The starting design is a 113-residue nanobody (VHH) modelled against the signal recognition particle 19 kDa protein of a Candidatus Bathyarchaeota archaeon. All structures and binding effects here are computed predictions, and none comes from an experiment. Residues are numbered sequentially along each chain, not by an antibody scheme.

Target sequence: MRSLCKVFTVKLPGKAIVWLVYLDANLPRRLGRKVPKSLAIEAPTLSELTEACKRLKLEFQLREDARYPRIWWGRRGYIIVDKFASKSKLLKTLALEIRRLRNEKAEYGRR

Starting nanobody: EVQLVESGGGVVQPGGSLRLSCVASRIISKDSLNAWYRQTPGNQRDWLATIFGLLGDDYADSVKGRFTVSRDNAKNTVYLQMNSLRPEDTALYYCRDFANNYWGQGTLVTVSS

Backbone model:
């Protein structure tokens, strides 16, 4: 009977948890970055991460106030998204989409 | 609106092979993400393999080296070649085209002696 709590945590199979800090260019890997710095995003926001998911037509759940344990004072939040690749390629895909979003805004703003 | 129809499932002995097909009702772009998943009763769908355009193909550790994805754009078809099948590969197999939000009905693969 008591195993239901542990089974509940296992009910995330097929999902990926993407912390905002995973994509942060201003963090070293030891503090949570999980993409190469060349692909990472300077000062990423949850709004950008969720917009990237919408552009990729991914269903996601947003958790805005969660603190990443190693940097409790840093950027907050994560999403839960359906897995569609290995964690590494999933994170790179999201980072590249955020870069595309920023490039589009920069081009529009220069007009 | 895209409809996806999976086929090629069946019963096979351990060590055997099957090739699954996924036919789309509309043209699949060569740059689209296409993925295969499987599901056992009472569980969530597990990701197996993805065709990336520029990032190359990707596989879950459980199937890497045994399964291969491919795409034939002329036929609007994505394939999953499954080799060295094991009893734990028994599942309902689904394909997905990320340009669209549809899942097919699935095709059943049973691996038993």
């Amino acid at each position: 009977m008591r195993s239901l709590c542990k089974v509940f945590t296992v009910k995330l199979p097929g999902k990926a948890i993407v912390w905002l800090v995973y994509l942060d260019a201003n963090l070293p890997r030891r503090l949570g970055r999980k993409v190469p710095k060349s692909l990472a995003i300077e000062a990423p926001t949850l709004s950008e991460l969720t917009e990237a998911c919408k552009r990729l037509k991914l269903e996601f759940q947003l958790r805005e106030d969660a603190r990443y344990p190693r940097i409790w004072w840093g950027r907050r939040g994560y999403i839960i998204v359906d897995k569609f690749a290995s964690k590494s390629k999933l994170l790179k895909t999201l980072a590249l989409e955020i870069r595309r979003l920023r490039n589009e805004k920069a081009e529009y703003g220069r007009r | 609106e895209v409809q996806l129809v999976e086929s090629g499932g069946g019963v096979v002995q351990p060590g055997g092979s099957l090739r699954l097909s996924c036919v789309a009702s509309r043209i699949i772009s060569k740059d689209s993400l296409n993925a295969w998943y499987r599901q056992t009763p009472g569980n969530q769908r597990d990701w197996l393999a993805t065709i990336f355009g520029l990032l190359g193909d990707d596989y879950a550790d459980s199937v890497k080296g045994r399964f291969t994805v491919s795409r034939d754009n002329a036929k609007n078809t994505v394939y999953l070649q499954m080799n060295s099948l094991r009893p734990e590969d028994t599942a309902l197999y689904y394909c997905r085209d990320f340009a669209n939000n549809y899942w097919g009905q699935g095709t059943l693969v049973t691996v038993s002696s």

The nanobody sits across the target's Lys83 to Ser86 stretch. Its framework residues Tyr37 and Trp47, with Thr50 of CDR2, hydrogen-bond to the target backbone there, while its Leu33, Trp47, Phe52 and Phe98 surround the target's Phe84. Further along CDR2, Asp58 bonds to the target's Ser86, and the backbones of Leu55 and Asp57 bond to the target's Lys89. In CDR3, Arg96 and Ala99 hydrogen-bond to the target's Lys57. Each candidate is made from, and compared with, the current lead, initially this design.

What does Thr50Ile do in CDR2?

Predicted binding is reduced. Thr50 hydrogen-bonds to the backbone of the target's Phe84, and with isoleucine the complex cannot be placed reliably. Isoleucine is branched like threonine but has no hydroxyl, so the missing bond is a plausible cause.

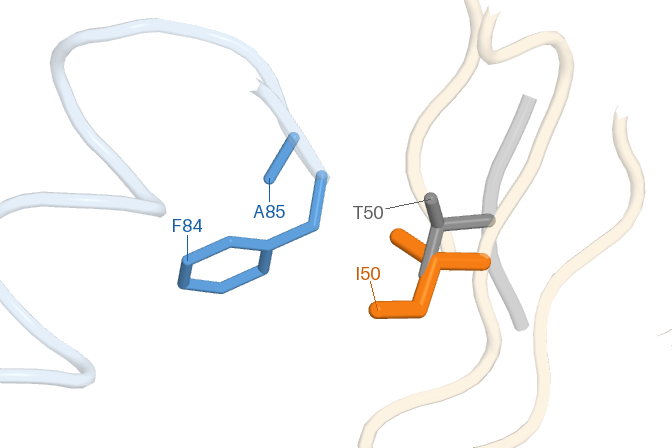
Thr50Ile near the target's Phe84 and Ala85, with the old side chain in gray, the new one in orange and target residues in blue. These views use one predicted model apiece and draw its polar contacts as dashes; the text goes by what most predictions agree on, which may be fewer bonds.

How does Asp58Gln, also in CDR2, fare?

Predicted affinity is much lower. Asp58 bonds to both the side chain and backbone of the target's Ser86 and rests against Ser86 and Lys89. The glutamine candidate has no trustworthy pose. Glutamine can form hydrogen bonds, but its extra length may put its polar end in the wrong place.

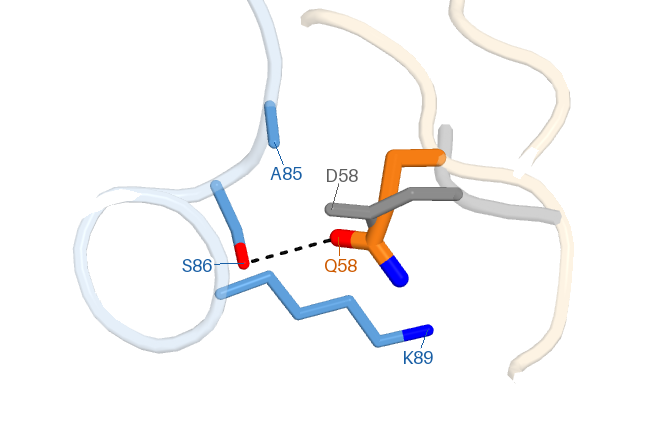
Asp58Gln with the target's Ala85, Ser86 and Lys89.

What follows from Phe98Gly in CDR3?

This candidate has lower predicted affinity. The Phe98 ring lies against the target's Leu58 and Phe84, and without it the binding arrangement becomes uncertain. Glycine probably leaves that hydrophobic patch uncovered.

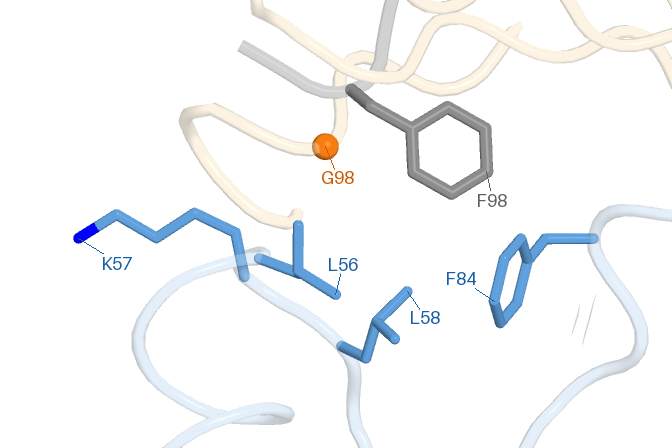
Phe98Gly with the target's Leu56, Lys57, Leu58 and Phe84.

And Asn101Gly, further along CDR3?

Predicted binding is improved, and this becomes the current lead. Both asparagine and glycine only graze the target's Lys57. Elsewhere, the binder's Gln44 gains a hydrogen bond to the backbone of the target's Pro13, Leu55 meets the target's Lys92, and Phe52 loses touch with Phe84. Glycine's flexibility may let the nanobody settle differently, though its own contacts do not explain the gain.

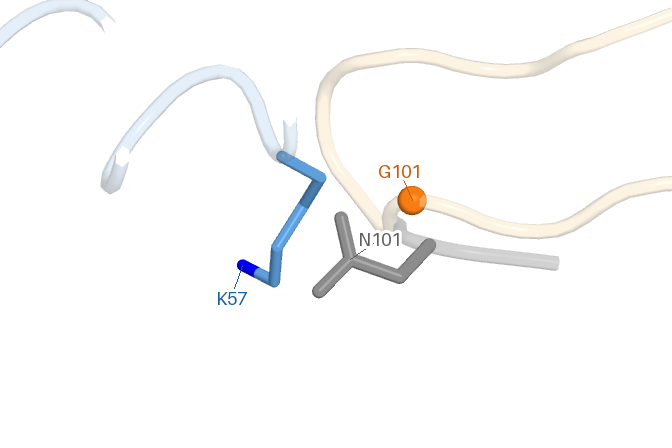
Asn101Gly beside the target's Lys57, with the old binder laid onto the new pose.

What is the effect of Phe98Val?

It lowers predicted affinity. Valine still touches the target's Phe84 but no longer reaches Leu58. The binder also loses the hydrogen bonds from Gln44 to Pro13 and from Arg96 to the target's Lys57. Being hydrophobic seems insufficient here if the side chain cannot span both partners.

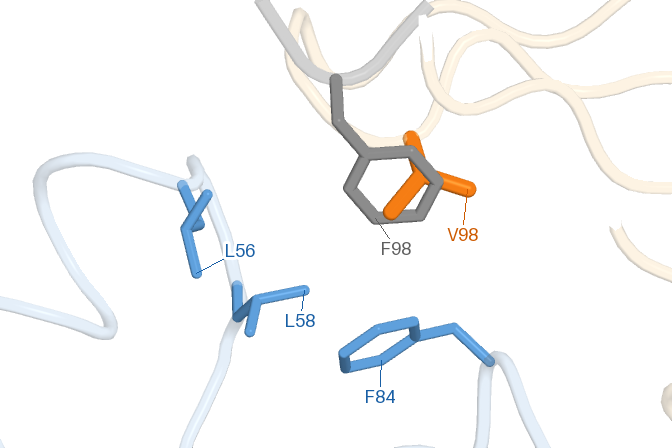
Phe98Val with the target's Leu56, Leu58 and Phe84.

Where does Phe52Leu in CDR2 leave the design?

Predicted affinity is higher, and the substitution is carried forward. In the current lead, Phe52 contacts the target's Ala85 and Lys89. Leucine keeps both and adds Phe84, while the binder's Leu55 gains the target's Thr93. The Gln44 bond to Pro13 disappears, and Asp58 nestles less closely against Ser86. A smaller, more adaptable hydrophobic side chain appears to fit this spot better than a flat ring.

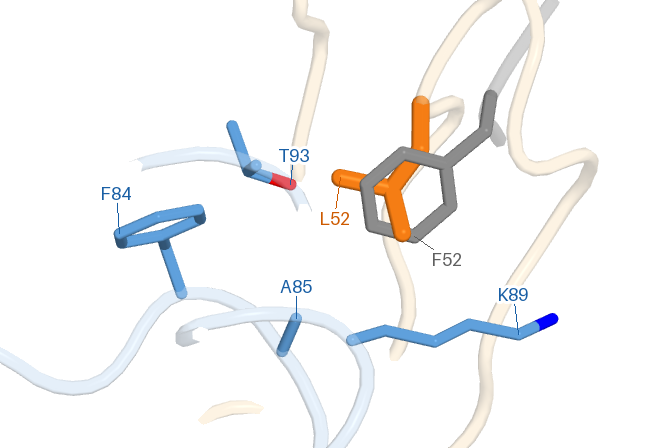
Phe52Leu with the target's Phe84, Ala85, Lys89 and Thr93.

What happens with Leu33Thr in CDR1?

Predicted binding is reduced. Leu33 leans on the target's Phe84, whereas threonine makes no consistent contact with the target. Shorter and more polar, it is probably a poorer neighbor for an aromatic ring.

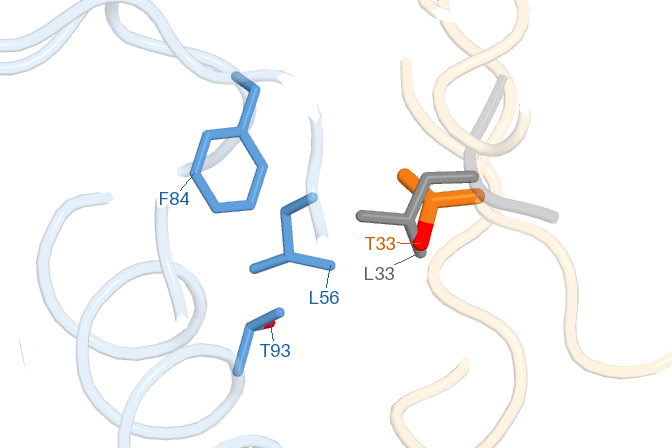
Leu33Thr with the target's Leu56, Phe84 and Thr93.

How does Ala99Ser in CDR3 compare?

Predicted binding is essentially unchanged, and the current lead stays. The backbone of Ala99 hydrogen-bonds to the target's Lys57, while serine only brushes that residue. This suggests that the bond contributes little.

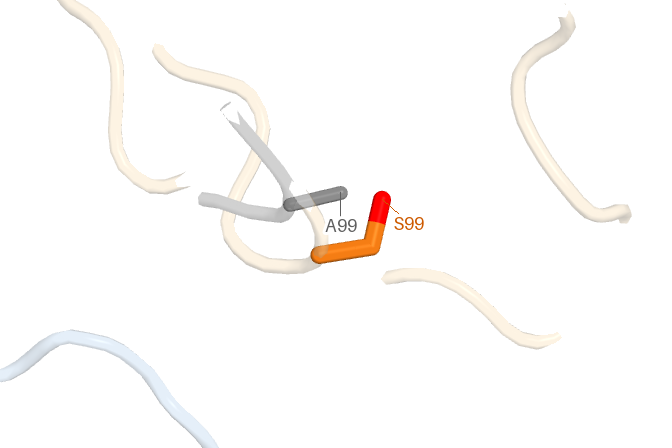
Ala99Ser, with no target residue close enough to be drawn.

What comes of Leu52Lys?

Predicted affinity falls sharply. Leucine's contacts with the target's Phe84, Ala85 and Lys89 give way to a positive charge close to the target's Arg100. The binder's Arg96 gains a salt bridge to the target's Asp82, and Asp58 again rests on Ser86, but these do not compensate. Lost hydrophobic packing and repulsion between like charges are the likely costs.

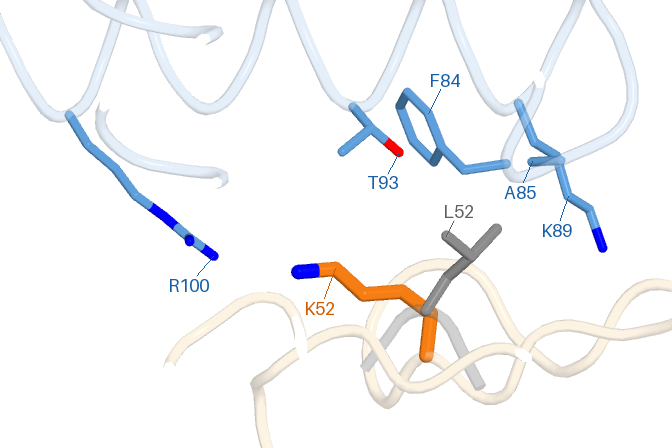
Leu52Lys with the target's Phe84, Ala85, Lys89, Thr93 and Arg100.

What about Asp58Ser?

Predicted affinity stays about the same, and the substitution is not kept. Serine preserves both hydrogen bonds to the target's Ser86 and trades contact with Lys89 for contact with Ala85. A short polar side chain therefore seems to be enough, even without a negative charge.

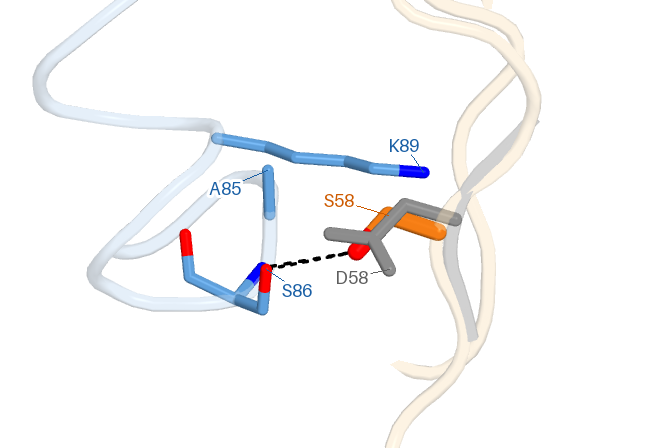
Asp58Ser with the target's Ala85, Ser86 and Lys89.

What does Asp58Leu do?

Predicted binding is greatly reduced, and the model finds no dependable placement for the nanobody. Leucine resembles aspartate in shape, but its side chain cannot hydrogen-bond to the target's Ser86, which probably accounts for the loss.

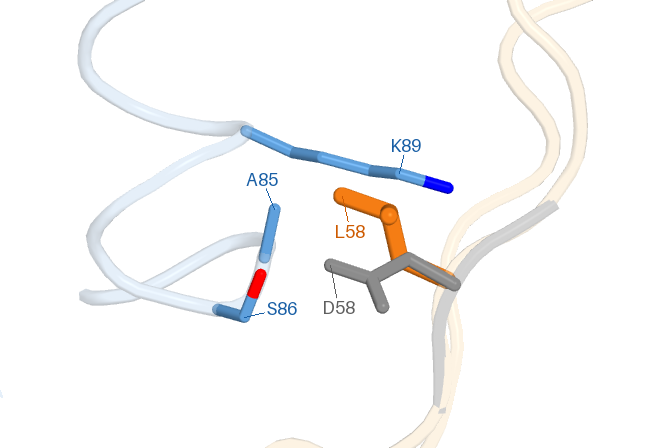
Asp58Leu, laid onto the earlier design's pose, with the target's Ala85, Ser86 and Lys89.

And Asp58Glu?

Here too, predicted affinity is far lower. Aspartate's contacts with the target's Ser86 and Lys89 give way to an uncertain pose, although glutamate keeps the charge and adds just one methylene. Together with the glutamine and serine candidates, this suggests that length matters more than charge at this position.

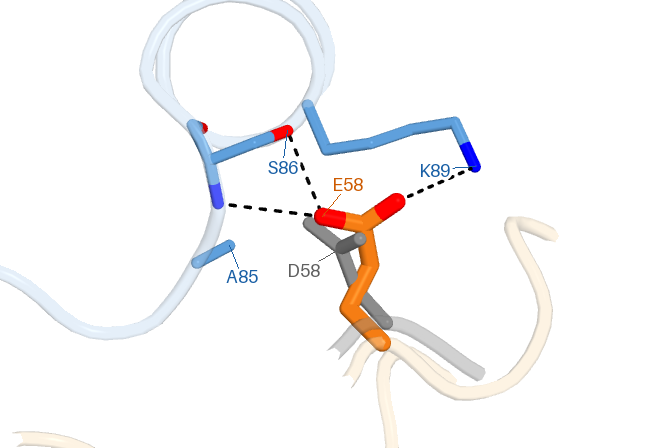
Asp58Glu with the target's Ala85, Ser86 and Lys89.

How does the design respond to Asp57Lys in CDR2?

Predicted binding is about unchanged, so the current lead stands. The binder's residue 57 bonds to the target's Lys89 through its backbone, and that bond survives the reversal of charge. This is probably why the swap matters so little.

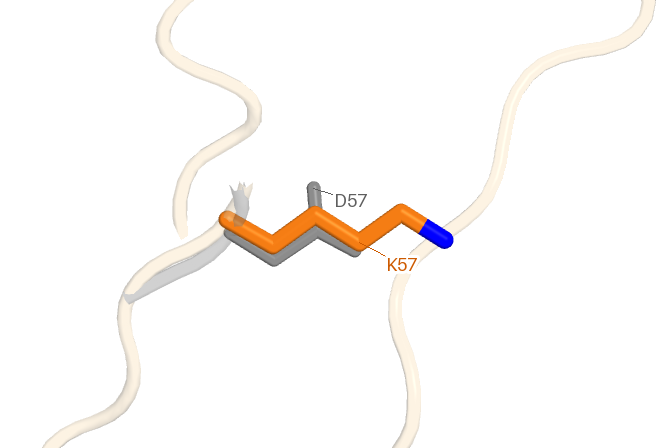
Asp57Lys, with no target residue near enough to appear.

What do Asp57Leu + Asn100Thr, in CDR2 and CDR3, do together?

The pair improves predicted binding, and both enter the current lead. Leu57 keeps the backbone bond to the target's Lys89. The binder's Asn100 has no lasting target contact, and Thr100 only skims the target's Lys57. Meanwhile, Leu33 loses its contact with Phe84. These changes do not explain the gain, and since neither substitution is tried alone, neither can take the credit.

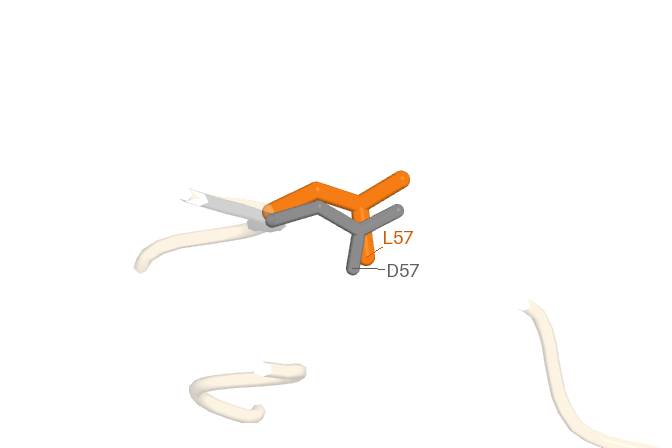
The Asp57Leu substitution of this pair, with no target residue close enough to be drawn.

What is the result of Gly53Pro in CDR2?

Predicted affinity is effectively unchanged, and proline is not adopted. Neither residue holds a regular contact with the target. The binder's Leu33 regains the target's Phe84, and Leu55 exchanges packing against Thr93 for packing against Lys89. The loop appears to tolerate a stiffer residue without benefiting.

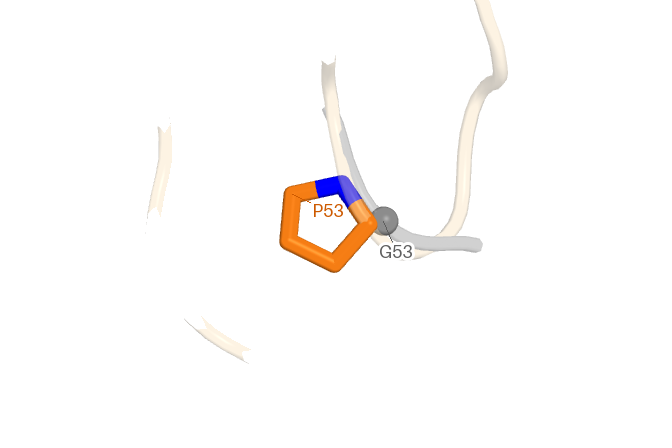
Gly53Pro, with no target residue near enough to be shown.

How does Phe98Trp turn out?

Predicted binding is strongly reduced. Tryptophan keeps phenylalanine's contacts with the target's Leu58 and Phe84 and adds Lys57, so the contacts alone do not explain the drop. The larger ring may crowd the site. With glycine and valine also faring worse, phenylalanine looks like the closest fit among those tried.

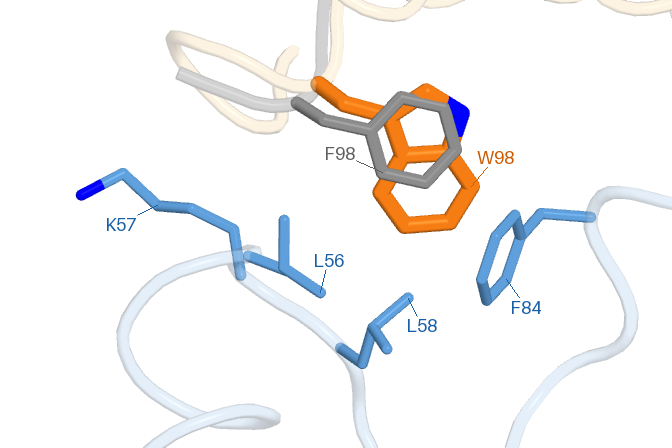
Phe98Trp with the target's Leu56, Lys57, Leu58 and Phe84.

The best design overall carries Phe52Leu + Asp57Leu + Asn100Thr + Asn101Gly. Its predicted affinity is much higher than that of the starting design, and its interface is modelled with confidence.

Final nanobody: EVQLVESGGGVVQPGGSLRLSCVASRIISKDSLNAWYRQTPGNQRDWLATILGLLGLDYADSVKGRFTVSRDNAKNTVYLQMNSLRPEDTALYYCRDFATGYWGQGTLVTVSS

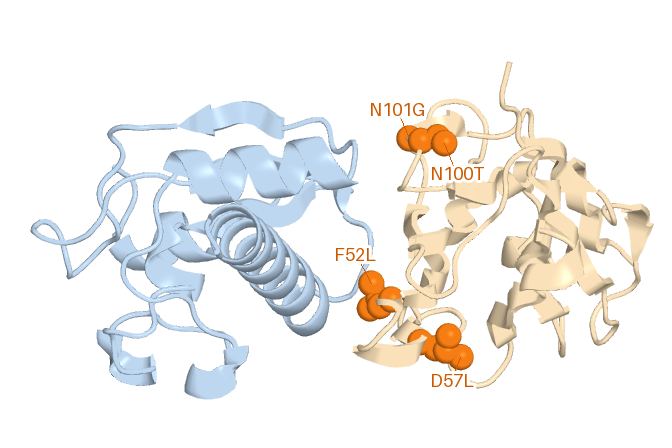
The whole final complex, with the target in pale blue, the binder in pale orange and the side chains that differ from the start as orange spheres.

What does this target want from a binder?

The predictions favor hydrophobic cover for the target's Phe84, combined with hydrogen bonds along the Lys83 to Ser86 stretch. The binder's Tyr37, Trp47 and Thr50 supply backbone-directed bonds, though only Thr50 is tested, and its hydroxyl appears to matter. Binder position 52 does best with leucine, and position 98 with a phenylalanine spanning the target's Leu58 and Phe84. Position 58 favors a short polar side chain, aspartate or serine, that can bond to the target's Ser86.

Around this core, the binder's Leu55 lies against the target's Lys92, Thr93 and Leu96, its Arg96 bonds to the backbone of the target's Lys57, and the backbones of binder residues 55 and 57 hold the target's Lys89. Glycine is favored at binder position 101, and Leu57 and Thr100 are favored as a pair. Leucine is preferred over threonine at position 33, although its contact with Phe84 comes and goes.

The predictions argue against isoleucine at binder position 50, a positive charge at 52 near the target's Arg100, a longer or nonpolar side chain at 58, and either shrinking or enlarging the ring at 98.